# Fitting a minibinder to an HxlR family regulator

The target is a transcriptional regulator of the HxlR family: MQPSHAEMTNDTSINDAVNPETSSAESLDDAAFDHPCPIRDVLDRIGDRWSLLILEALAQKTLRFNELHRHIDDISRQMLSRTLKRLEADGFIHRTIYAEVPPRVEYTLTPLGHSFLQPMQLLIQWADKNHAEICRSRRQARQRDA

The starting design is a 75-residue minibinder: SRIERWLRRMRRKYPDDDEMEVQLKYIAAEYRRLSDSSGRLTPSGRRELLRQAREAAKANPGFDFDEMIEAVEND

Here is the predicted structure of the unmutated complex.
Amino acid sequence: MQPSHAEMTNDTSINDAVNPETSSAESLDDAAFDHPCPIRDVLDRIGDRWSLLILEALAQKTLRFNELHRHIDDISRQMLSRTLKRLEADGFIHRTIYAEVPPRVEYTLTPLGHSFLQPMQLLIQWADKNHAEICRSRRQARQRDA
Amino acid sequence: SRIERWLRRMRRKYPDDDEMEVQLKYIAAEYRRLSDSSGRLTPSGRRELLRQAREAAKANPGFDFDEMIEAVEND
């Protein structure tokens, strides 16, 4: 048996195979627990309030930390830094440090980040279009249960 | 030194702030470069570090670089 292919890809993106397989027999179970399903992995990354806002801002142009902070006016500096580290680790943005006085740090969207933002923009547009209907339905349901 | 204490305090205050860490590493390196063998800023080193601190304050409004400037002035 092989680690389930249900996880495919987190350090590698979708790929391969290992099948459950192979390898030595027990490595498969470890891989299944360490490699979440691709769509669950994506959902974990976009489930915070800030990641898509950051990616959208960077789709417009290269920005510095303080420019991002001003663009997303309700994010704390600590949360912005943490979110940028995650986005960089997942390959959605690239951080460049320029040796100036003082050093200048800039963030750019990678090709992977651009490609990720495309489907996410469709989701955002759908949410914008349908939010009022969703809120009305939710309110009606809560009124019935009250 | 007051600068070294300021650096330690800022690292503790902003442990997950990646841009702050870049600025703090740079300031620490410049402090070492501009100090003599006893670890004290030379007179010319203090002037240069003060100039750099003022540039950093302009580039990063809202951080405690005013406090850093005071620490350099009183080192």

The site has two parts. One is rich in positive charge, with the target's Arg77, Ser81 and Lys85 on a helix and Arg95 on a nearby strand. The other is nonpolar, running from Phe65 across the strand residues Ile97 and Val105 to a loop carrying Val101, Pro102 and Pro103. The binder meets them with its second and third helices and adjoining loops.

Each candidate is made from the running best and compared with it. All structures here, and all gains, losses and ties, are computed estimates rather than measurements.

## Helix 2 against the proline loop

The first candidate, Tyr26→Leu in the binder's helix 2, is a predicted loss. Tyrosine rests against the target's Val101 and Pro103, whereas with leucine the binder has no reliable placement. A flat ring probably covers this loop better than a smaller, branched side chain.

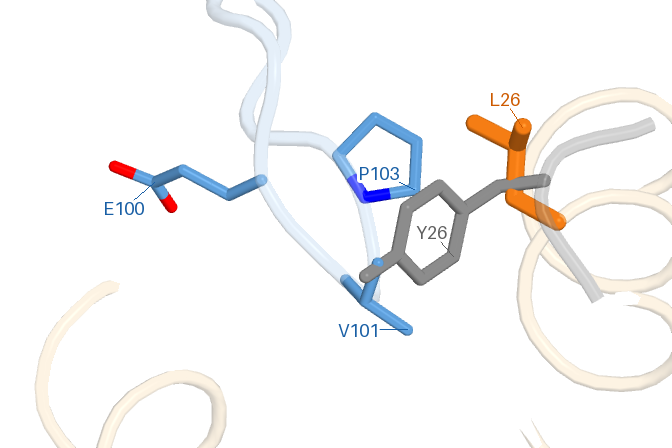
Tyr26→Leu, with the old side chain in gray, the new one in orange, and the target's Glu100, Val101 and Pro103 in blue. The close-ups each come from a single predicted structure, whose polar contacts are dashed; the text counts only contacts that most of the models share.

Together, Val22→Lys and Gln23→Glu are predicted to destabilize the complex. Val22 nestles among the target's Ile97, Pro103 and Val105, while Gln23 hydrogen-bonds to the Pro103 backbone. The mutant's position is uncertain. Burying a charge could be costly, as could losing a hydrogen-bond donor, but the pair cannot separate these effects.

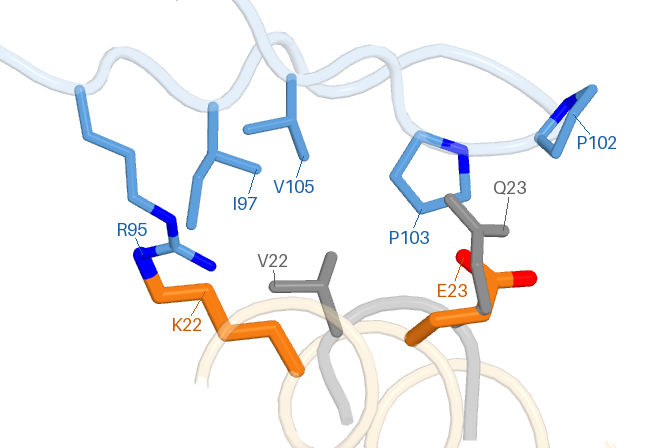
Val22→Lys and Gln23→Glu, overlaid on the earlier pose near the target's Ile97, Pro103 and Val105.

## The start of helix 2 and its neighbors

Asp18→Glu brings a predicted gain. Aspartate already makes a backbone hydrogen bond with the target's Ser81, touches Lys85 and forms a salt bridge with Arg95. Glutamate bridges to both Lys85 and Arg95, hydrogen-bonds to Ser81 and reaches Phe65. Its extra methylene seems to place the charge better between the two basic residues. This becomes the running best.

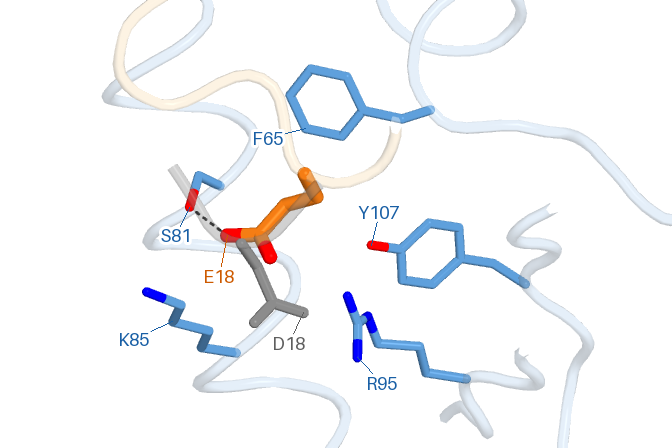
Asp18→Glu among the target's Phe65, Ser81, Lys85, Arg95 and Tyr107.

Combining Glu19→Gln with Tyr26→Phe gives a large predicted loss. In the running best, Glu19 forms a salt bridge with the target's Arg64 and both touches Val105 and hydrogen-bonds to its backbone. Tyr26 lies along the proline loop. The mutations remove a charge and a hydroxyl, and no dependable arrangement emerges to show which matters.

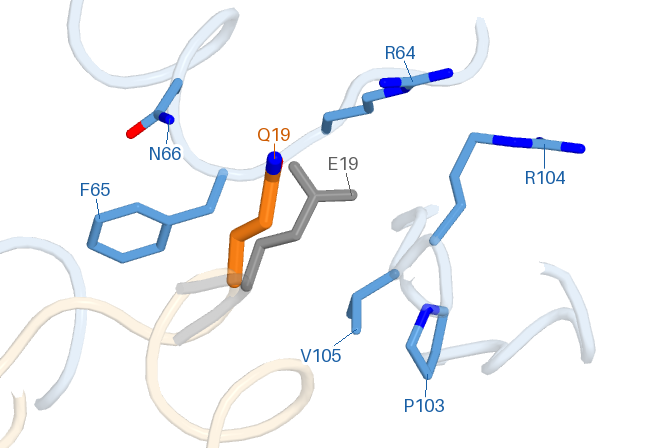
Glu19→Gln near the target's Arg64, Phe65 and Val105.

Pro15→Asp with Glu19→Met is predicted to destabilize the complex severely. Pro15, in the loop before helix 2, only grazes the target's Arg77. Replacing it may loosen that loop, and methionine cannot keep the Arg64 salt bridge. Either could explain why the binder no longer settles into a clear position.

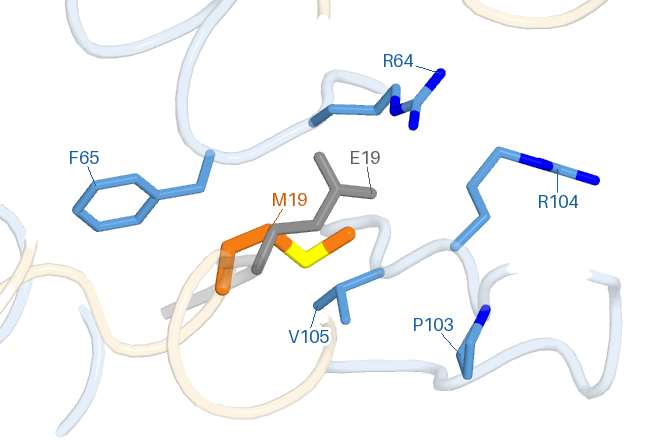
Glu19→Met, overlaid on the earlier pose beside the target's Arg64, Phe65 and Val105.

The pairing of Pro15→Gln and Glu19→Gln also produces a large predicted loss, with no trustworthy contacts to inspect. These three candidates all give up the charge at position 19, which makes it a suspect, but each carries a second mutation that clouds the comparison.

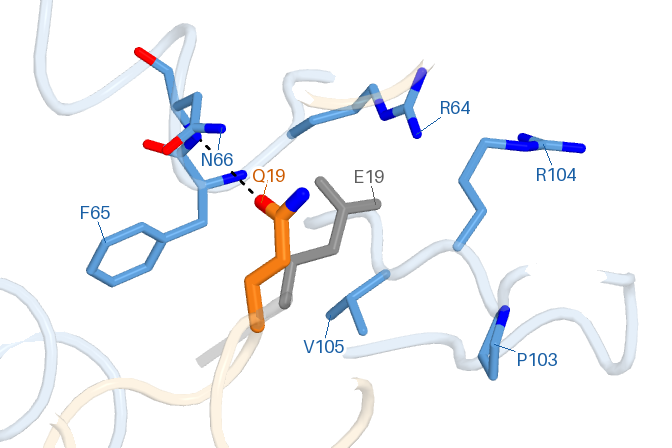
Glu19→Gln with the target's Arg64, Phe65, Asn66 and Val105.

## Helices 2 and 3 around the prolines

Tyr26→Phe together with Ala56→Phe is predicted to stabilize the complex. Phe26 keeps a ring against the target's Val101 and Pro103, though it no longer touches Pro102. On helix 3, Phe56 covers Pro102 and Pro103, where alanine reached only Pro102. The binder shifts, bringing its Ala59 onto Pro102 and putting its Glu19 against Phe65 in place of Glu18.

Aromatic rings often stack well on prolines, so fuller coverage of the loop is a plausible cause, although neither mutation can take the credit alone. Both join Glu18 in the running best.

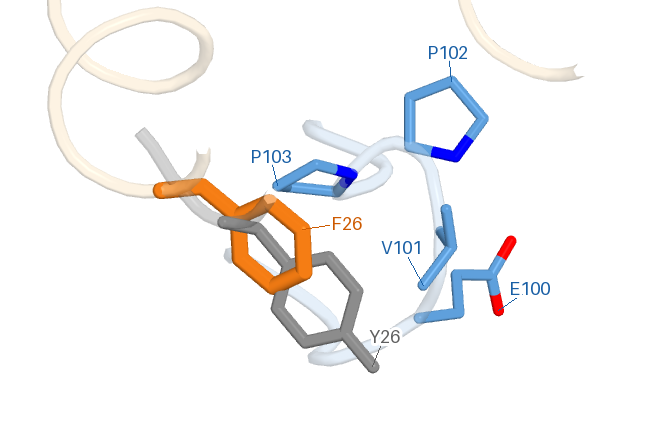
Tyr26→Phe against the target's Val101, Pro102 and Pro103.

## Along the basic helix and Phe65

Met20→Ile, in helix 2, comes out as a predicted loss. Methionine brushes the target's Arg77, and isoleucine makes no lasting contact. Elsewhere, the binder's Glu18 rearranges its contacts and Gln23 loses its hydrogen bond to Pro103. The cost may be indirect, since beta-branched isoleucine generally suits a helix less well than methionine.

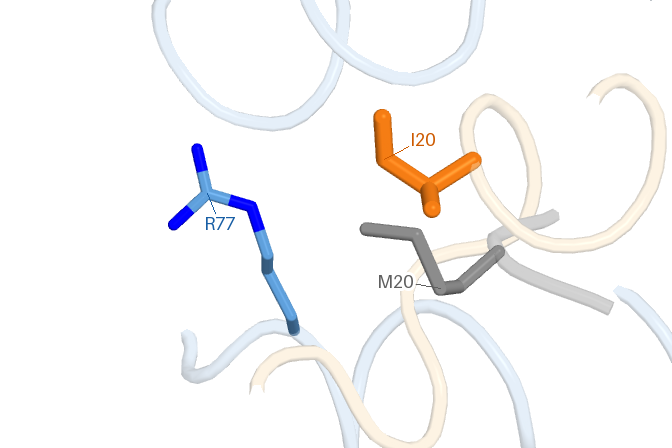
Met20→Ile beside the target's Arg77.

A large predicted loss follows Asp16→Thr in the preceding loop. Aspartate skims the target's Gln78, Ser81 and Arg82, while threonine settles against Gln78. The binder's Glu18 trades its Lys85 salt bridge for one with Arg95, Glu19 leaves Val105, and Gln23 loses its hydrogen bond. Removing an acid near a basic helix may unsettle the fit, though the contacts do not fully explain the size of the loss.

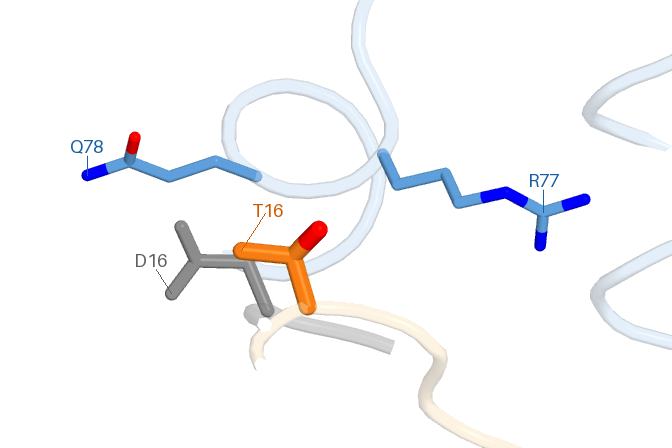
Asp16→Thr near the target's Arg77 and Gln78, with the old binder overlaid on the new pose.

Glu18→Lys is predicted to destabilize the complex sharply. Glutamate here has a backbone hydrogen bond with the target's Ser81 and a salt bridge with Lys85. With lysine, no convincing bound arrangement appears, probably because Lys85 and Arg95 repel the reversed charge.

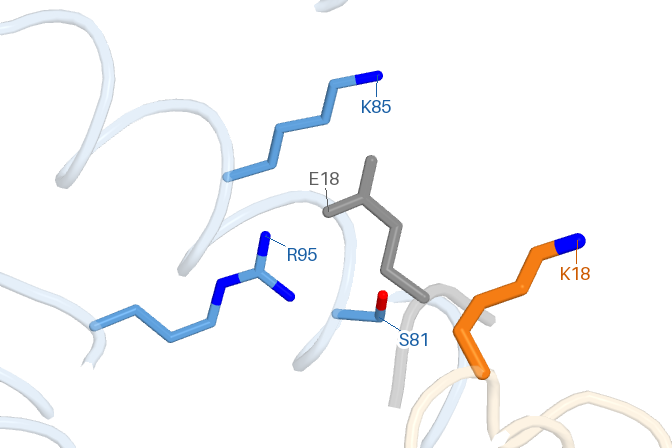
Glu18→Lys with the target's Ser81, Lys85 and Arg95.

Glu19→Leu yields a large predicted gain. Leucine touches the same target residues as glutamate, Phe65 and Val105, but likely suits them better because no charge has to shed its water. Next door, Glu18 loses its Lys85 salt bridge and gains one with Arg95, plus a hydrogen bond to the target's Tyr107. Gln23 loses its hydrogen bond, so that bond appears dispensable.

Position 19 therefore needs no acid in this design. Methionine is nonpolar too, but its earlier loss came with a second mutation and before the binder shifted. Leu19 is carried into the running best.

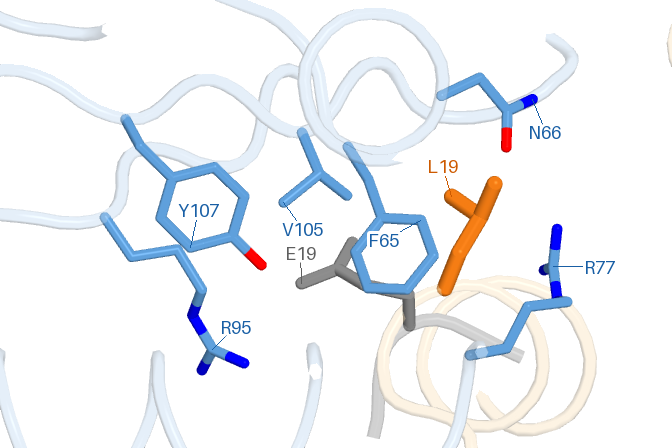
Glu19→Leu among the target's Phe65, Arg95, Val105 and Tyr107.

Phe63→Asp, in the loop after helix 3, registers a predicted loss. The ring leans on the target's Arg77, whereas aspartate finds no consistent partner. An acid might seem a natural match for arginine, but this one is probably too short to replace the ring's broad contact.

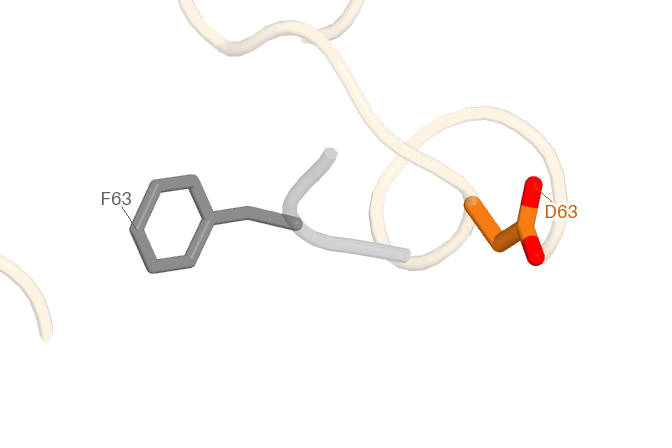
Phe63→Asp, with the old binder overlaid on the new pose and no target residue near enough to draw.

## Around the target's Val101

On helix 3, Gln52→Phe is predicted to destabilize the complex. Both side chains touch the target's Val101, so the ring adds bulk without finding another partner. The contacts offer no clear reason for the loss.

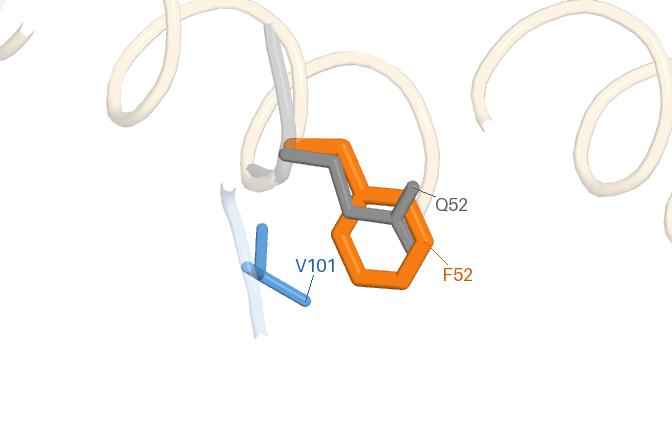
Gln52→Phe next to the target's Val101.

With Phe26→Ile, the result is a predicted loss. Phenylalanine spans the target's Ala99, Val101 and Pro103, and isoleucine lets go of Val101. The binder's Glu55 picks up a contact with Pro102, but this apparently cannot make up for the ring's reach.

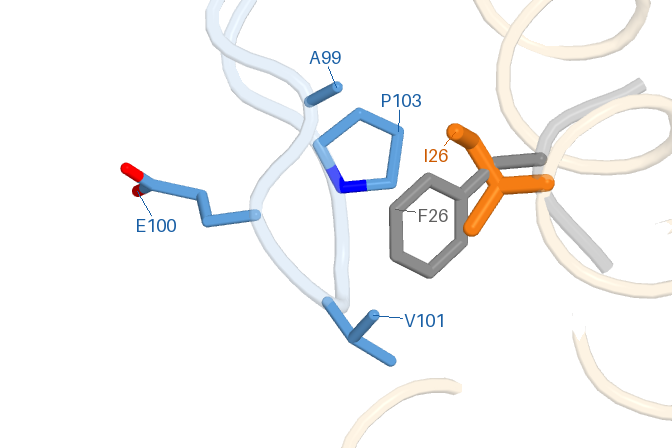
Phe26→Ile beside the target's Ala99, Val101 and Pro103.

Arg51→Thr leaves predicted stability essentially unchanged. This helix 3 arginine scarcely reaches the target's Val101, and threonine has no regular contact, suggesting a peripheral position. The running best keeps Arg51.

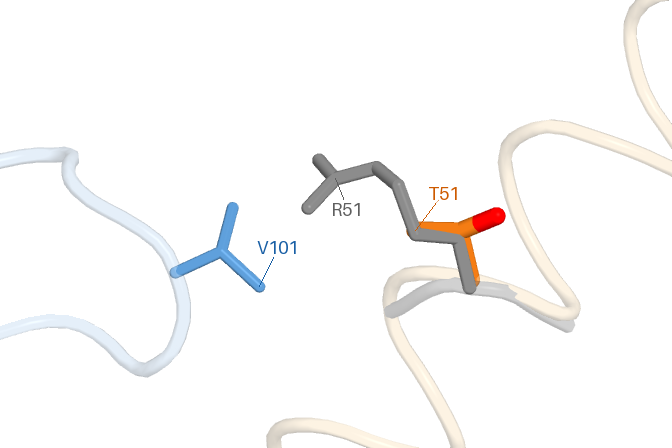
Arg51→Thr near the target's Val101.

Phe26→Leu leads to a large predicted loss. The ring that covers the target's Ala99, Val101 and Pro103 is gone, and the binder's placement becomes uncertain. Along with the earlier leucine and isoleucine results, this suggests that position 26 needs aromatic shape as well as nonpolar character.

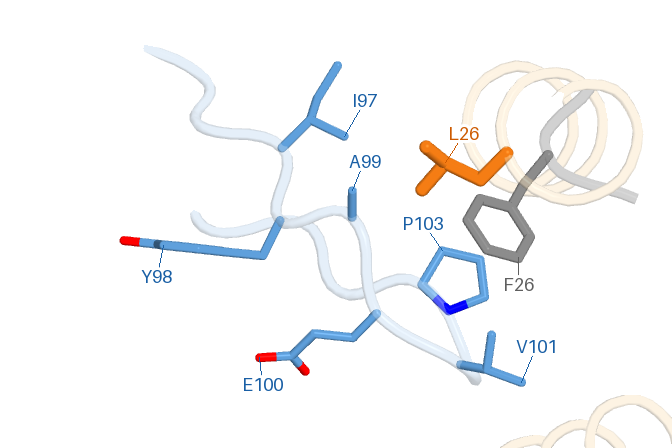
Phe26→Leu with the target's Ile97, Ala99, Val101 and Pro103.

## The whole interface

The best design overall carries Asp18→Glu, Glu19→Leu, Tyr26→Phe and Ala56→Phe. It shows a large predicted gain over the start, with a confidently modelled interface.

Its sequence is: SRIERWLRRMRRKYPDDELMEVQLKFIAAEYRRLSDSSGRLTPSGRRELLRQAREFAKANPGFDFDEMIEAVEND

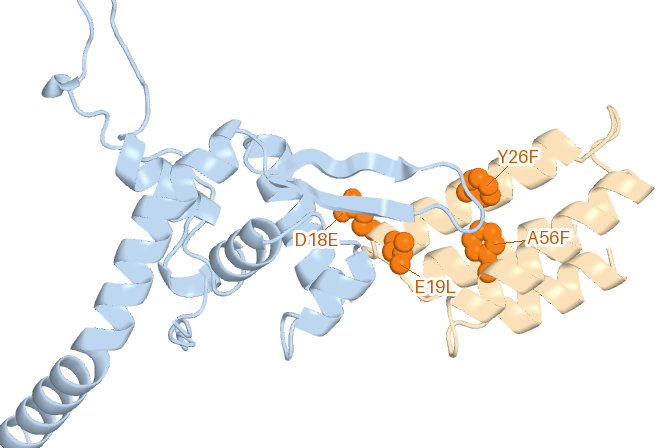
The final complex, with the target in pale blue, the binder in pale orange and the mutated side chains as orange spheres.

Against the target's basic patch, the predictions favor acids. Glutamate at binder position 18 reaches Ser81, Arg95 and Tyr107, while the binder's Asp17 and Glu21, neither varied here, pair with Arg77 and Lys85 respectively.

Against the nonpolar surface, they favor leucine at 19 on Phe65 and Val105, with valine retained at 22. The proline loop is best served by an aromatic ring at 26, accompanied in the best design by Phe56. Phe63 is worth keeping against Arg77, as are the binder's Asp16, Met20 and Gln52 at the margins.

The predictions argue against a positive charge at 18, leucine or isoleucine at 26, the charged pair tried at 22 and 23, and assuming that a residue with little target contact is free to change.